# Fitting nanobody loops to a putative quinol monooxygenase

The site on this putative quinol monooxygenase from Paenibacillaceae posed a problem of mixed chemistry. Nonpolar side chains from helices, strands and loops lay among charged and polar ones, so a nanobody had to cover the oily surface without stranding groups that need water or a hydrogen-bonding partner.

Target sequence: MIIIHAHLIIKPDQREQFLTHAREVTKHSRAESGNISYGFFESTEYENSFVVLEKWEDQAAIDYHVKTPHFVEFMQSVQELLAEPTHPEIFHVTPKPS

Starting nanobody: QVQLQESGGGLVQAGGSLRLSCAASAADYIFPNMGWYRQAPGKERAAAAAAGFFGGSTAADSVKGRFTISRDNAKNTVYLQMNSLKPEDTAVYYCAAEKFYSPNLDYWGQGTQVTVSS

Co-folded model of the target and the binder:
């Protein structure tokens, strides 16, 4: 299982554009057979401070996802909406021994 | 297949400037990080500078203030502006791009020679 998260700090005047793109990419990403979960969450302390949390079955699911039109469109659209640079983080998760 | 093509290397006198470019062949692929590594004669390859798709850049301490990296996301192209060049900057410069969400796969160019004469 692979976990991805990225912090996205959005320009004050770009909130509604961001939310529109975030809803579209979420809808299509959740429809991918390799997706376990996908969602955006906002900080309780800082307006326009979001995190996207993603869980994927394996590397093959990720390799498919990054080539989809909805991924490419989201990435290209959101780059102009960010107030700060960001770099997504990836974690390979090993289940606890039973 | 992703291929990285470097250009702009050559011979320059100390104090001079060069601009390197690197274009990726896969226009539809997004690279989270692109940058430059260099290998001087008899040395290991070392990072020089890198630029993120979402902004942000890094540079090695030895080149800070002299080298500036920039990136054109629409063209999948990264640029290295090299100013105030010193003889110790003489190296083969390699373009590199990070594959999205992959733990161990990087793409590398063939390298371009930069030679700085005293």
């Amino acid at each position: 299982m692979i976990i991805i998260h990225a912090h996205l700090i959005i320009k004050p005047d770009q909130r509604e554009q961001f939310l529109t793109h975030a809803r579209e990419v979420t809808k299509h990403s959740r429809a991918e057979s390799g997706n376990i979960s996908y969602g955006f969450f906002e900080s309780t302390e800082y307006e326009n401070s979001f995190v996207v949390l993603e869980k994927w079955e394996d590397q093959a699911a990720i390799d498919y996802h990054v080539k989809t039109p909805h991924f490419v469109e989201f990435m290209q659209s959101v780059q102009e909406l960010l107030a700060e640079p960001t770099h997504p983080e990836i974690f390979h998760v090993t289940p606890k021994p039973s | 297949q992703v291929q990285l093509q470097e250009s702009g290397g050559g011979l320059v006198q100390a104090g001079g400037s060069l601009r390197l470019s690197c274009a990726a062949s896969a226009a539809d692929y997004i690279f989270p990080n692109m940058g430059w590594y260099r290998q001087a004669p008899g040395k290991e390859r070392a990072a020089a500078a890198a630029a993120g798709f979402f902004g942000g850049s890094t540079a090695a301490d030895s080149v800070k203030g002299r080298f500036t990296i920039s990136r054109d996301n629409a063209k999948n192209t990264v640029y290295l502006q090299m100013n105030s060049l010193k003889p110790e900057d003489t190296a083969v410069y390699y373009c590199a791009a990070e594959k999205f969400y992959s733990p161990n796969l990087d793409y590398w160019g063939q390298g371009t020679q930069v030679t700085v004469s005293s």

All structures and outcomes here were computed, and none came from an assay. Nanobody numbering runs sequentially along the chain. Each step made replacements in the binder and was compared with the reference, the best design up to then.

In the starting model, Ile30 in the binder's CDR1 loop and Phe53 and Phe54 in CDR2 gathered around the target's Met75. From CDR3, Phe100 and Tyr101 met the target's Phe71, while Lys99 formed a salt bridge with its Asp63.

## Step 1: aspartate 28 to asparagine, proline 32 to glutamate

Against the starting design, this CDR1 pair was predicted to make a far better binder, and it became the reference. Position 28 only grazed the target's Val72 before and after, while position 32 shifted from brushing its His87 to brushing its Pro88. Binder Phe53 gained the target's Gln76, and Phe100 lost its Pro88. These contacts did not explain so large a gain. Removing a proline may have let the loop settle differently, but neither replacement was tried alone.

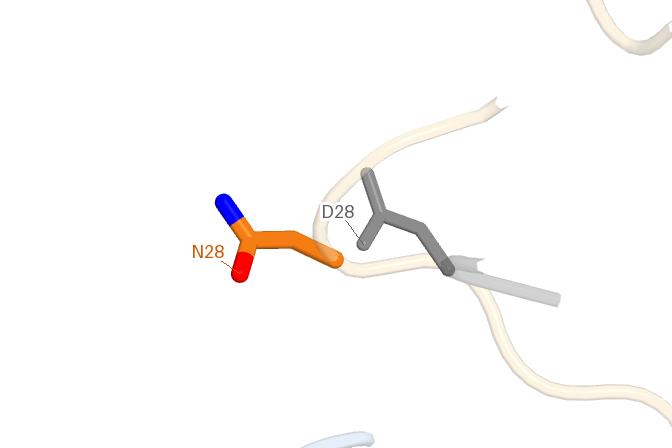
Aspartate 28 to asparagine, with no target residue near enough to draw; close-ups show the old side chain gray, the new one orange and target residues blue. Here and below, any dashes link polar atoms that lie close in one sampled model; the text follows the consensus of the predictions, so the two can differ.

## Step 2: phenylalanine 54 to leucine, lysine 99 to asparagine

With Leu54 and Asn99 present, the binder's predicted hold stayed about the same, and the reference stood. In CDR2, leucine kept the ring's contacts with the target's Met75, Gln79, Leu82 and Thr86, lost Val78, and added a hydrogen bond between its backbone and that of Thr86. Asn99 gave up the salt bridge and found no steady partner. That bridge apparently mattered little, unless the two changes offset each other.

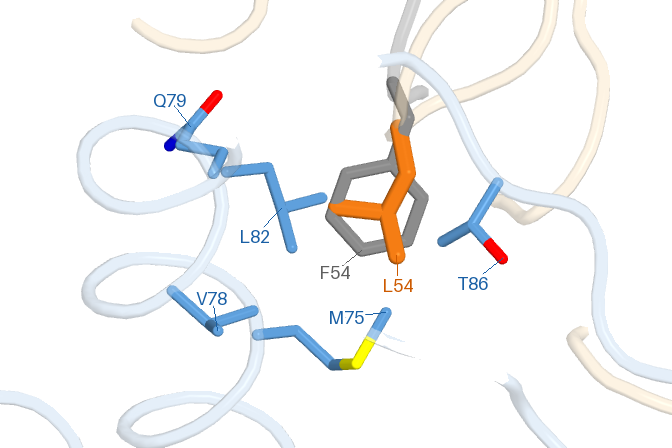
Phenylalanine 54 to leucine, with target Met75, Val78, Gln79, Leu82 and Thr86.

## Step 3: isoleucine 30 to threonine, tyrosine 101 to valine

Checked in silico, Thr30 with Val101 looked like a large downgrade and was dropped. No reliable bound arrangement emerged. In the reference, Ile30 had covered the target's Phe71, Val72 and Met75. Tyr101 had nestled among its Ile4, Ile62, Val66, Phe71, Pro88 and Ile90, with a backbone hydrogen bond to Gln59. Valine was probably too short for that pocket, though the polar threonine may have shared the blame.

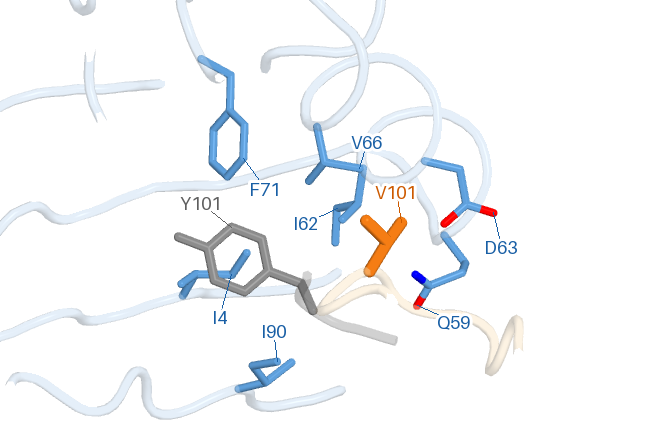
Tyrosine 101 to valine, laid onto the earlier design's pose, with target Ile4, Ile62, Val66, Phe71 and Ile90.

## Step 4: tyrosine 29 to arginine, phenylalanine 53 to proline

Introducing Arg29 and Pro53 sharply lowered predicted binding, and neither was kept. The complex could not be modelled with confidence. Tyr29 had rested against the target's Lys67, which arginine might repel. Phe53 had covered the target's Met75, Gln76 and Gln79, and proline would both remove that ring and constrain CDR2. Either could have been responsible.

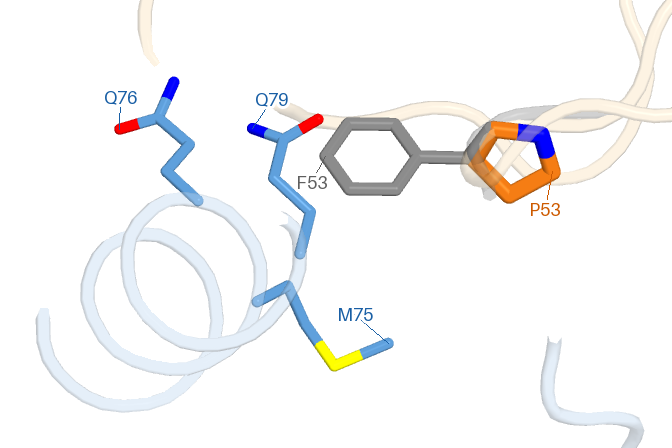
Phenylalanine 53 to proline, laid onto the earlier design's pose, with target Met75, Gln76 and Gln79.

## Step 5: phenylalanine 54 to leucine

Against the reference, Leu54 alone was predicted to leave binding essentially unchanged, so phenylalanine stayed. Leucine met the same target residues, Val78 included, and again bonded to the Thr86 backbone. In this setting, an aliphatic side chain seemed to serve as well as a ring.

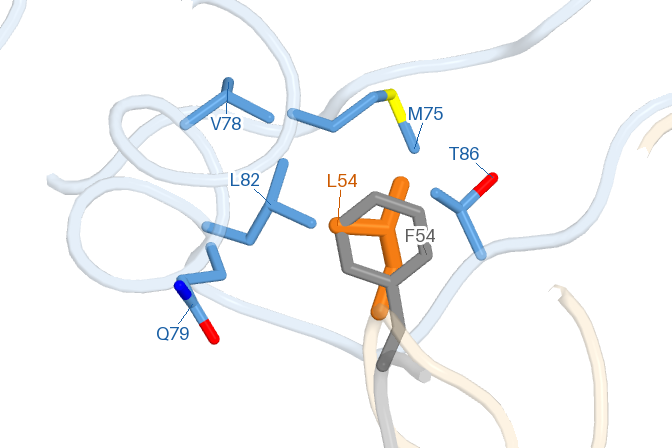
Phenylalanine 54 to leucine, beside target Met75, Val78, Gln79, Leu82 and Thr86.

## Step 6: lysine 99 to leucine

With Leu99 in CDR3, the predicted hold tightened, and this design became the reference. The salt bridge to the target's Asp63 gave way to packing against its Val66 and Lys67. Exposed ion pairs often yield little because water competes for both partners, so burying nonpolar surface plausibly paid more. Elsewhere, binder Phe54 gained the target's Pro85, while Ile30, Phe53 and Phe100 lost its Phe71, Gln76 and Val66, respectively.

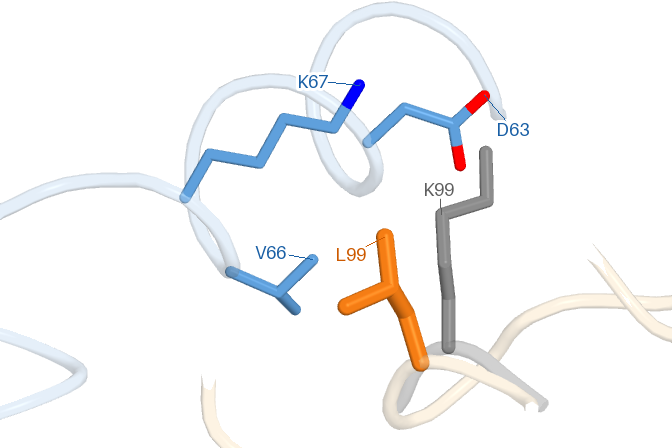
Lysine 99 to leucine, with target Asp63, Val66 and Lys67.

## Step 7: isoleucine 30 to valine, glycine 56 to isoleucine

Val30 with Ile56 looked like an upgrade in the calculations, and both were carried forward in a new reference. Valine kept the target's Met75 and Gln76 and exchanged Val72 for Phe71. In CDR2, where glycine had made no lasting contact, isoleucine reached the target's Pro85 and His87. This added nonpolar cover was an attractive explanation, but the pair was never separated.

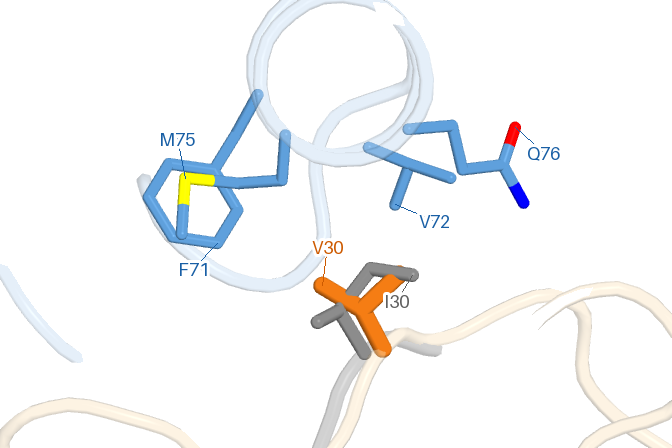
Isoleucine 30 to valine, with target Phe71, Val72, Met75 and Gln76.

## Step 8: phenylalanine 54 to leucine

Introducing Leu54 into this reference lowered predicted binding, and it was set aside. Leucine again made the backbone bond to the target's Thr86 but missed its Pro85, which the ring had touched since step 6. That lost reach may explain why a previously neutral replacement now carried a cost, even as binder Ile56 and Phe100 picked up contacts.

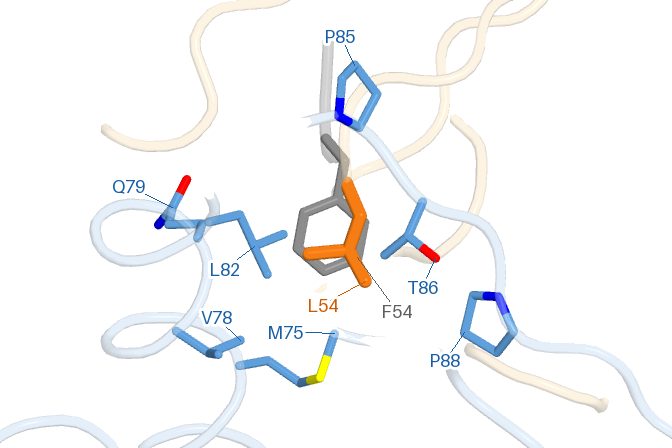
Phenylalanine 54 to leucine, with target Met75, Gln79, Leu82, Pro85 and Thr86.

## Step 9: phenylalanine 54 to leucine, glutamate 98 to arginine

Against the reference, Leu54 with Arg98 was predicted to give a poorer binder and was not retained. Leucine lost the target's Pro85, this time without the backbone bond. Position 98 in CDR3 had no steady partner with either charge, so the leucine might have accounted for the decline.

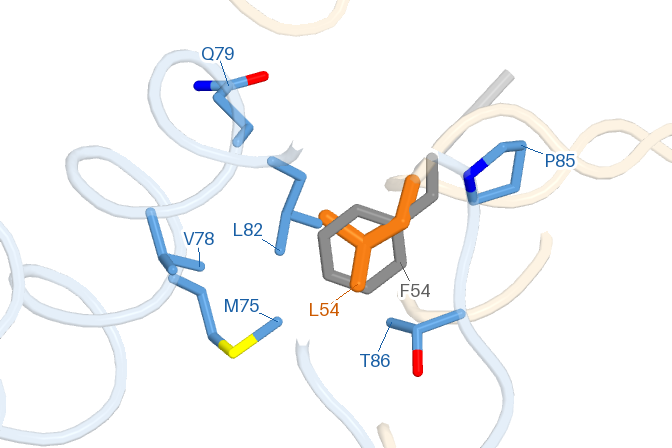
Phenylalanine 54 to leucine, near target Met75, Gln79, Leu82, Pro85 and Thr86.

## Step 10: phenylalanine 54 to leucine, asparagine 104 to glycine

With Leu54 and Gly104 present, the modelled hold loosened, and the reference remained. Leucine once more traded the target's Pro85 for the Thr86 backbone bond, and neither residue at 104 engaged the target. Binder Val30 and Leu99 also lost some packing. Glycine may have made CDR3 more mobile, but its effect was not isolated.

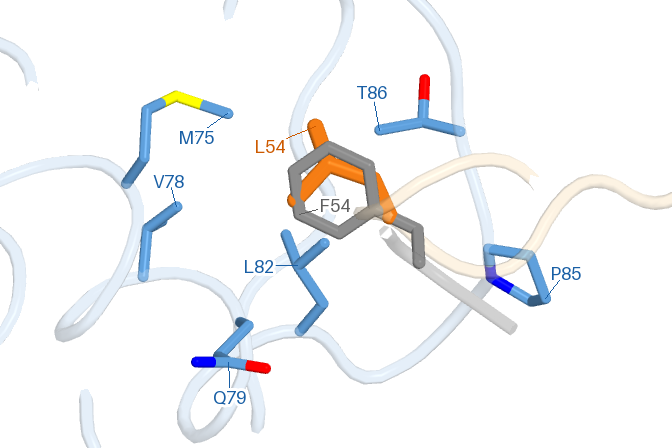
Phenylalanine 54 to leucine, among target Met75, Val78, Leu82, Pro85 and Thr86.

## Step 11: phenylalanine 100 to glutamine, leucine 105 to isoleucine

Checked computationally, Gln100 with Ile105 appeared to be a steep downgrade and was discarded. Glutamine kept the target's Phe71 and Met75 and added Val66, but an amide against these oily residues would shed water with little compensation. Also in CDR3, Ile105 lost the contact leucine had made with the target's Asp63. Both changes could have contributed.

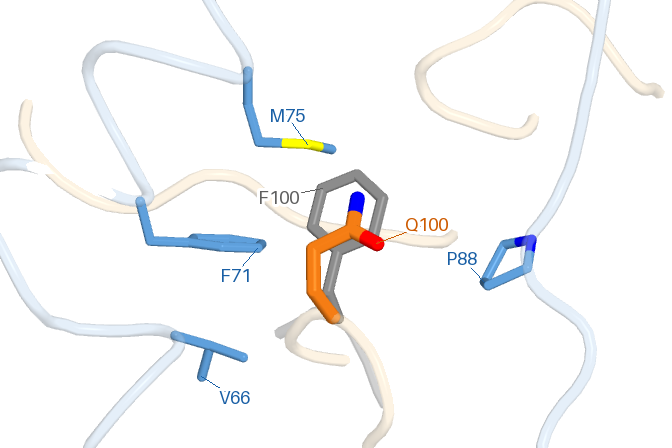
Phenylalanine 100 to glutamine, with target Val66, Phe71, Met75 and Pro88.

## Step 12: valine 30 to tyrosine, phenylalanine 100 to methionine

Introducing Tyr30 and Met100 greatly reduced predicted binding, so the reference stood. Tyrosine retained the target's Phe71 and Met75, added Val72 and hydrogen-bonded to Gln76. Methionine kept the partners of Phe100. However, binder Phe54 lost the target's Gln79 and Pro85, and Leu99 lost its Val66, suggesting that the bulkier residue at 30 may have shifted neighboring loops.

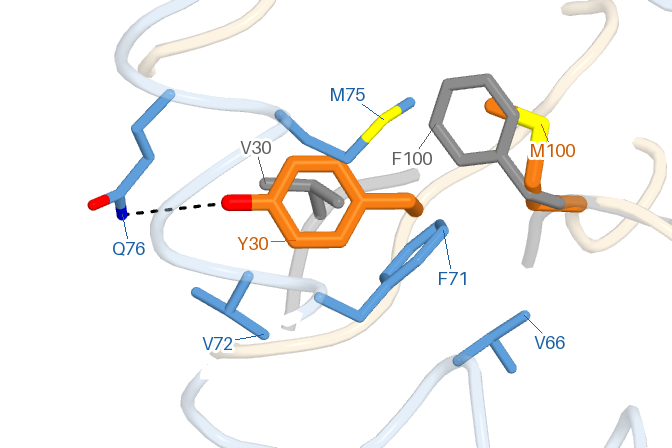
Valine 30 to tyrosine and phenylalanine 100 to methionine, with target Val66, Phe71, Val72, Met75 and Gln76.

## Step 13: leucine 99 to alanine, proline 103 to phenylalanine

Against the reference, this CDR3 pair was predicted to yield a weaker binder and was left behind. Alanine no longer reached the target's Val66 and Lys67, while position 103 moved from its Gln59 to its Ile90 and His92. The new ring apparently could not offset the loss of leucine's packing, proline's rigidity or both.

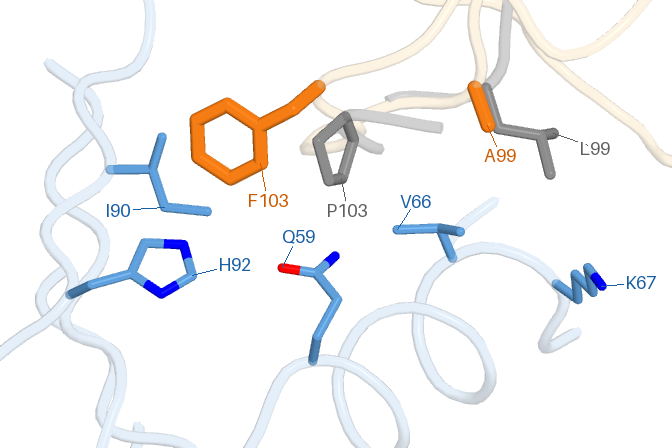
Leucine 99 to alanine and proline 103 to phenylalanine, with target Gln59, Val66, Lys67, Ile90 and His92.

## Step 14: tyrosine 101 to tryptophan

With Trp101 present, the predicted grip slackened, and tyrosine was kept. Tryptophan met the same pocket residues and preserved the backbone bond to the target's Gln59, although binder Ile56 lost the target's His87. The contacts explained little, but the pocket may have suited tyrosine's size better than a fused ring.

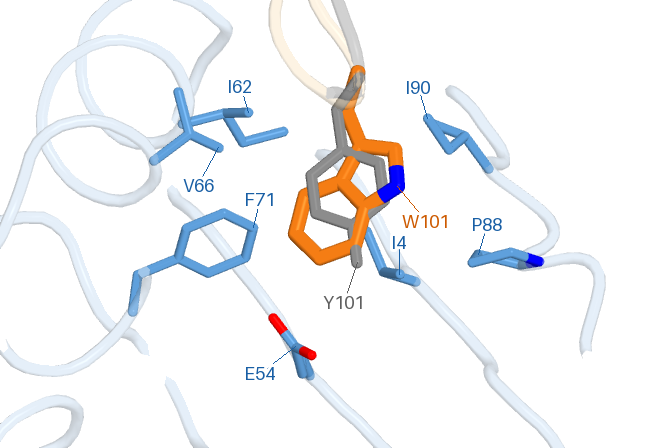
Tyrosine 101 to tryptophan, with target Ile4, Glu54, Ile62, Val66, Phe71, Pro88 and Ile90.

## Step 15: phenylalanine 100 to methionine

Modelled alone, Met100 looked like a downgrade and was not adopted. It still touched the target's Phe71 and Met75, but a flexible chain probably fitted them less well than a flat, rigid ring. Binder Val30 lost the target's Gln76 and Phe54 lost its Pro85, while Phe53 and framework Asn73 gained contacts. The milder decline than in step 12 suggested that Tyr30 had added a cost there.

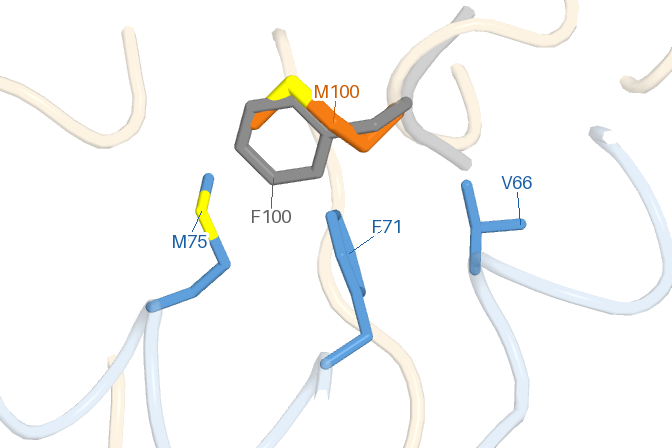
Phenylalanine 100 to methionine, with target Val66, Phe71 and Met75.

## Step 16: valine 30 to glutamine, phenylalanine 53 to tryptophan

Introducing Gln30 and Trp53 cut predicted binding severely, and the reference was retained. Glutamine left the target's Phe71, Met75 and Gln76, touching only Val72. Tryptophan kept the target's Met75 and Gln79, added Gln76 and hydrogen-bonded to the Met75 backbone, while binder Leu99 lost the target's Val66. Lost nonpolar cover at 30 was a plausible cause, though crowding by tryptophan could not be excluded.

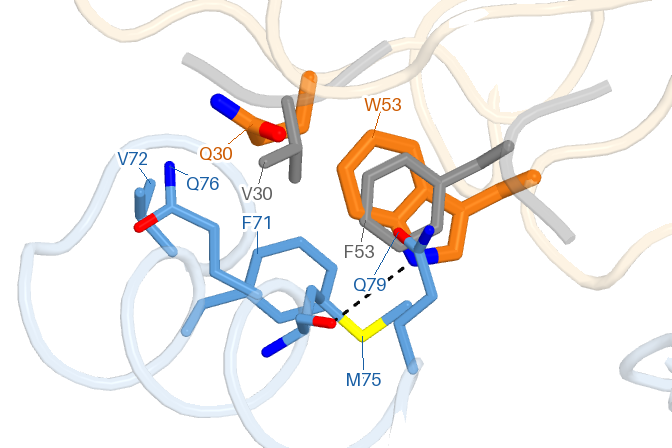
Valine 30 to glutamine and phenylalanine 53 to tryptophan, with target Phe71, Val72, Met75, Gln76 and Gln79.

## The resulting design

The best design came from step 7 and carried Asn28, Val30, Glu32, Ile56 and Leu99. It was predicted to bind far better than the starting nanobody, through a confidently modelled interface.

Final nanobody: QVQLQESGGGLVQAGGSLRLSCAASAANYVFENMGWYRQAPGKERAAAAAAGFFGISTAADSVKGRFTISRDNAKNTVYLQMNSLKPEDTAVYYCAAELFYSPNLDYWGQGTQVTVSS

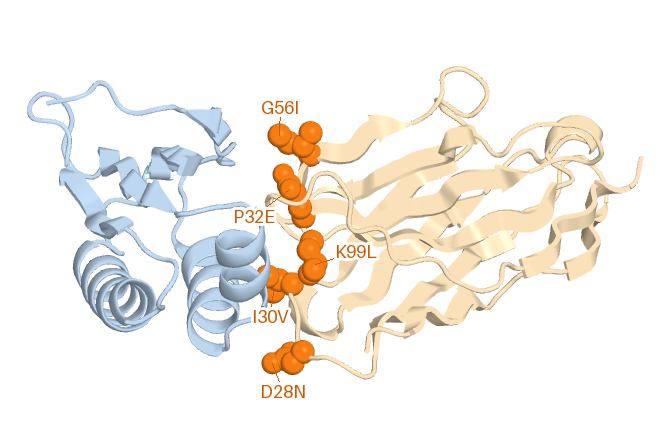
The whole final complex, with the target pale blue, the binder pale orange and side chains that differ from the start as orange spheres.

## What the target asked of a binder

The predictions favored well-fitted nonpolar side chains. In CDR3, that meant tyrosine at 101 in the pocket around the target's Ile4, Ile62 and Ile90, phenylalanine at 100 against its Phe71 and Met75, and leucine at 99 over its Val66 and Lys67. In CDR2, phenylalanine at 54 was preferred once it reached the target's Pro85.

Evidence from paired replacements was less direct. It supported a compact nonpolar residue at binder position 30, phenylalanine at 53 beside the target's Met75, and isoleucine at 56 against its Pro85 and His87. Asn28 and Glu32 together brought a large predicted gain with little direct contact.

The predictions argued against tryptophan at 101 and methionine at 100 and, more tentatively, against polar residues at 30 or 100, small ones at 99 or 101, and proline at 53. They did not favor giving up close nonpolar packing for a salt bridge or an extra hydrogen bond.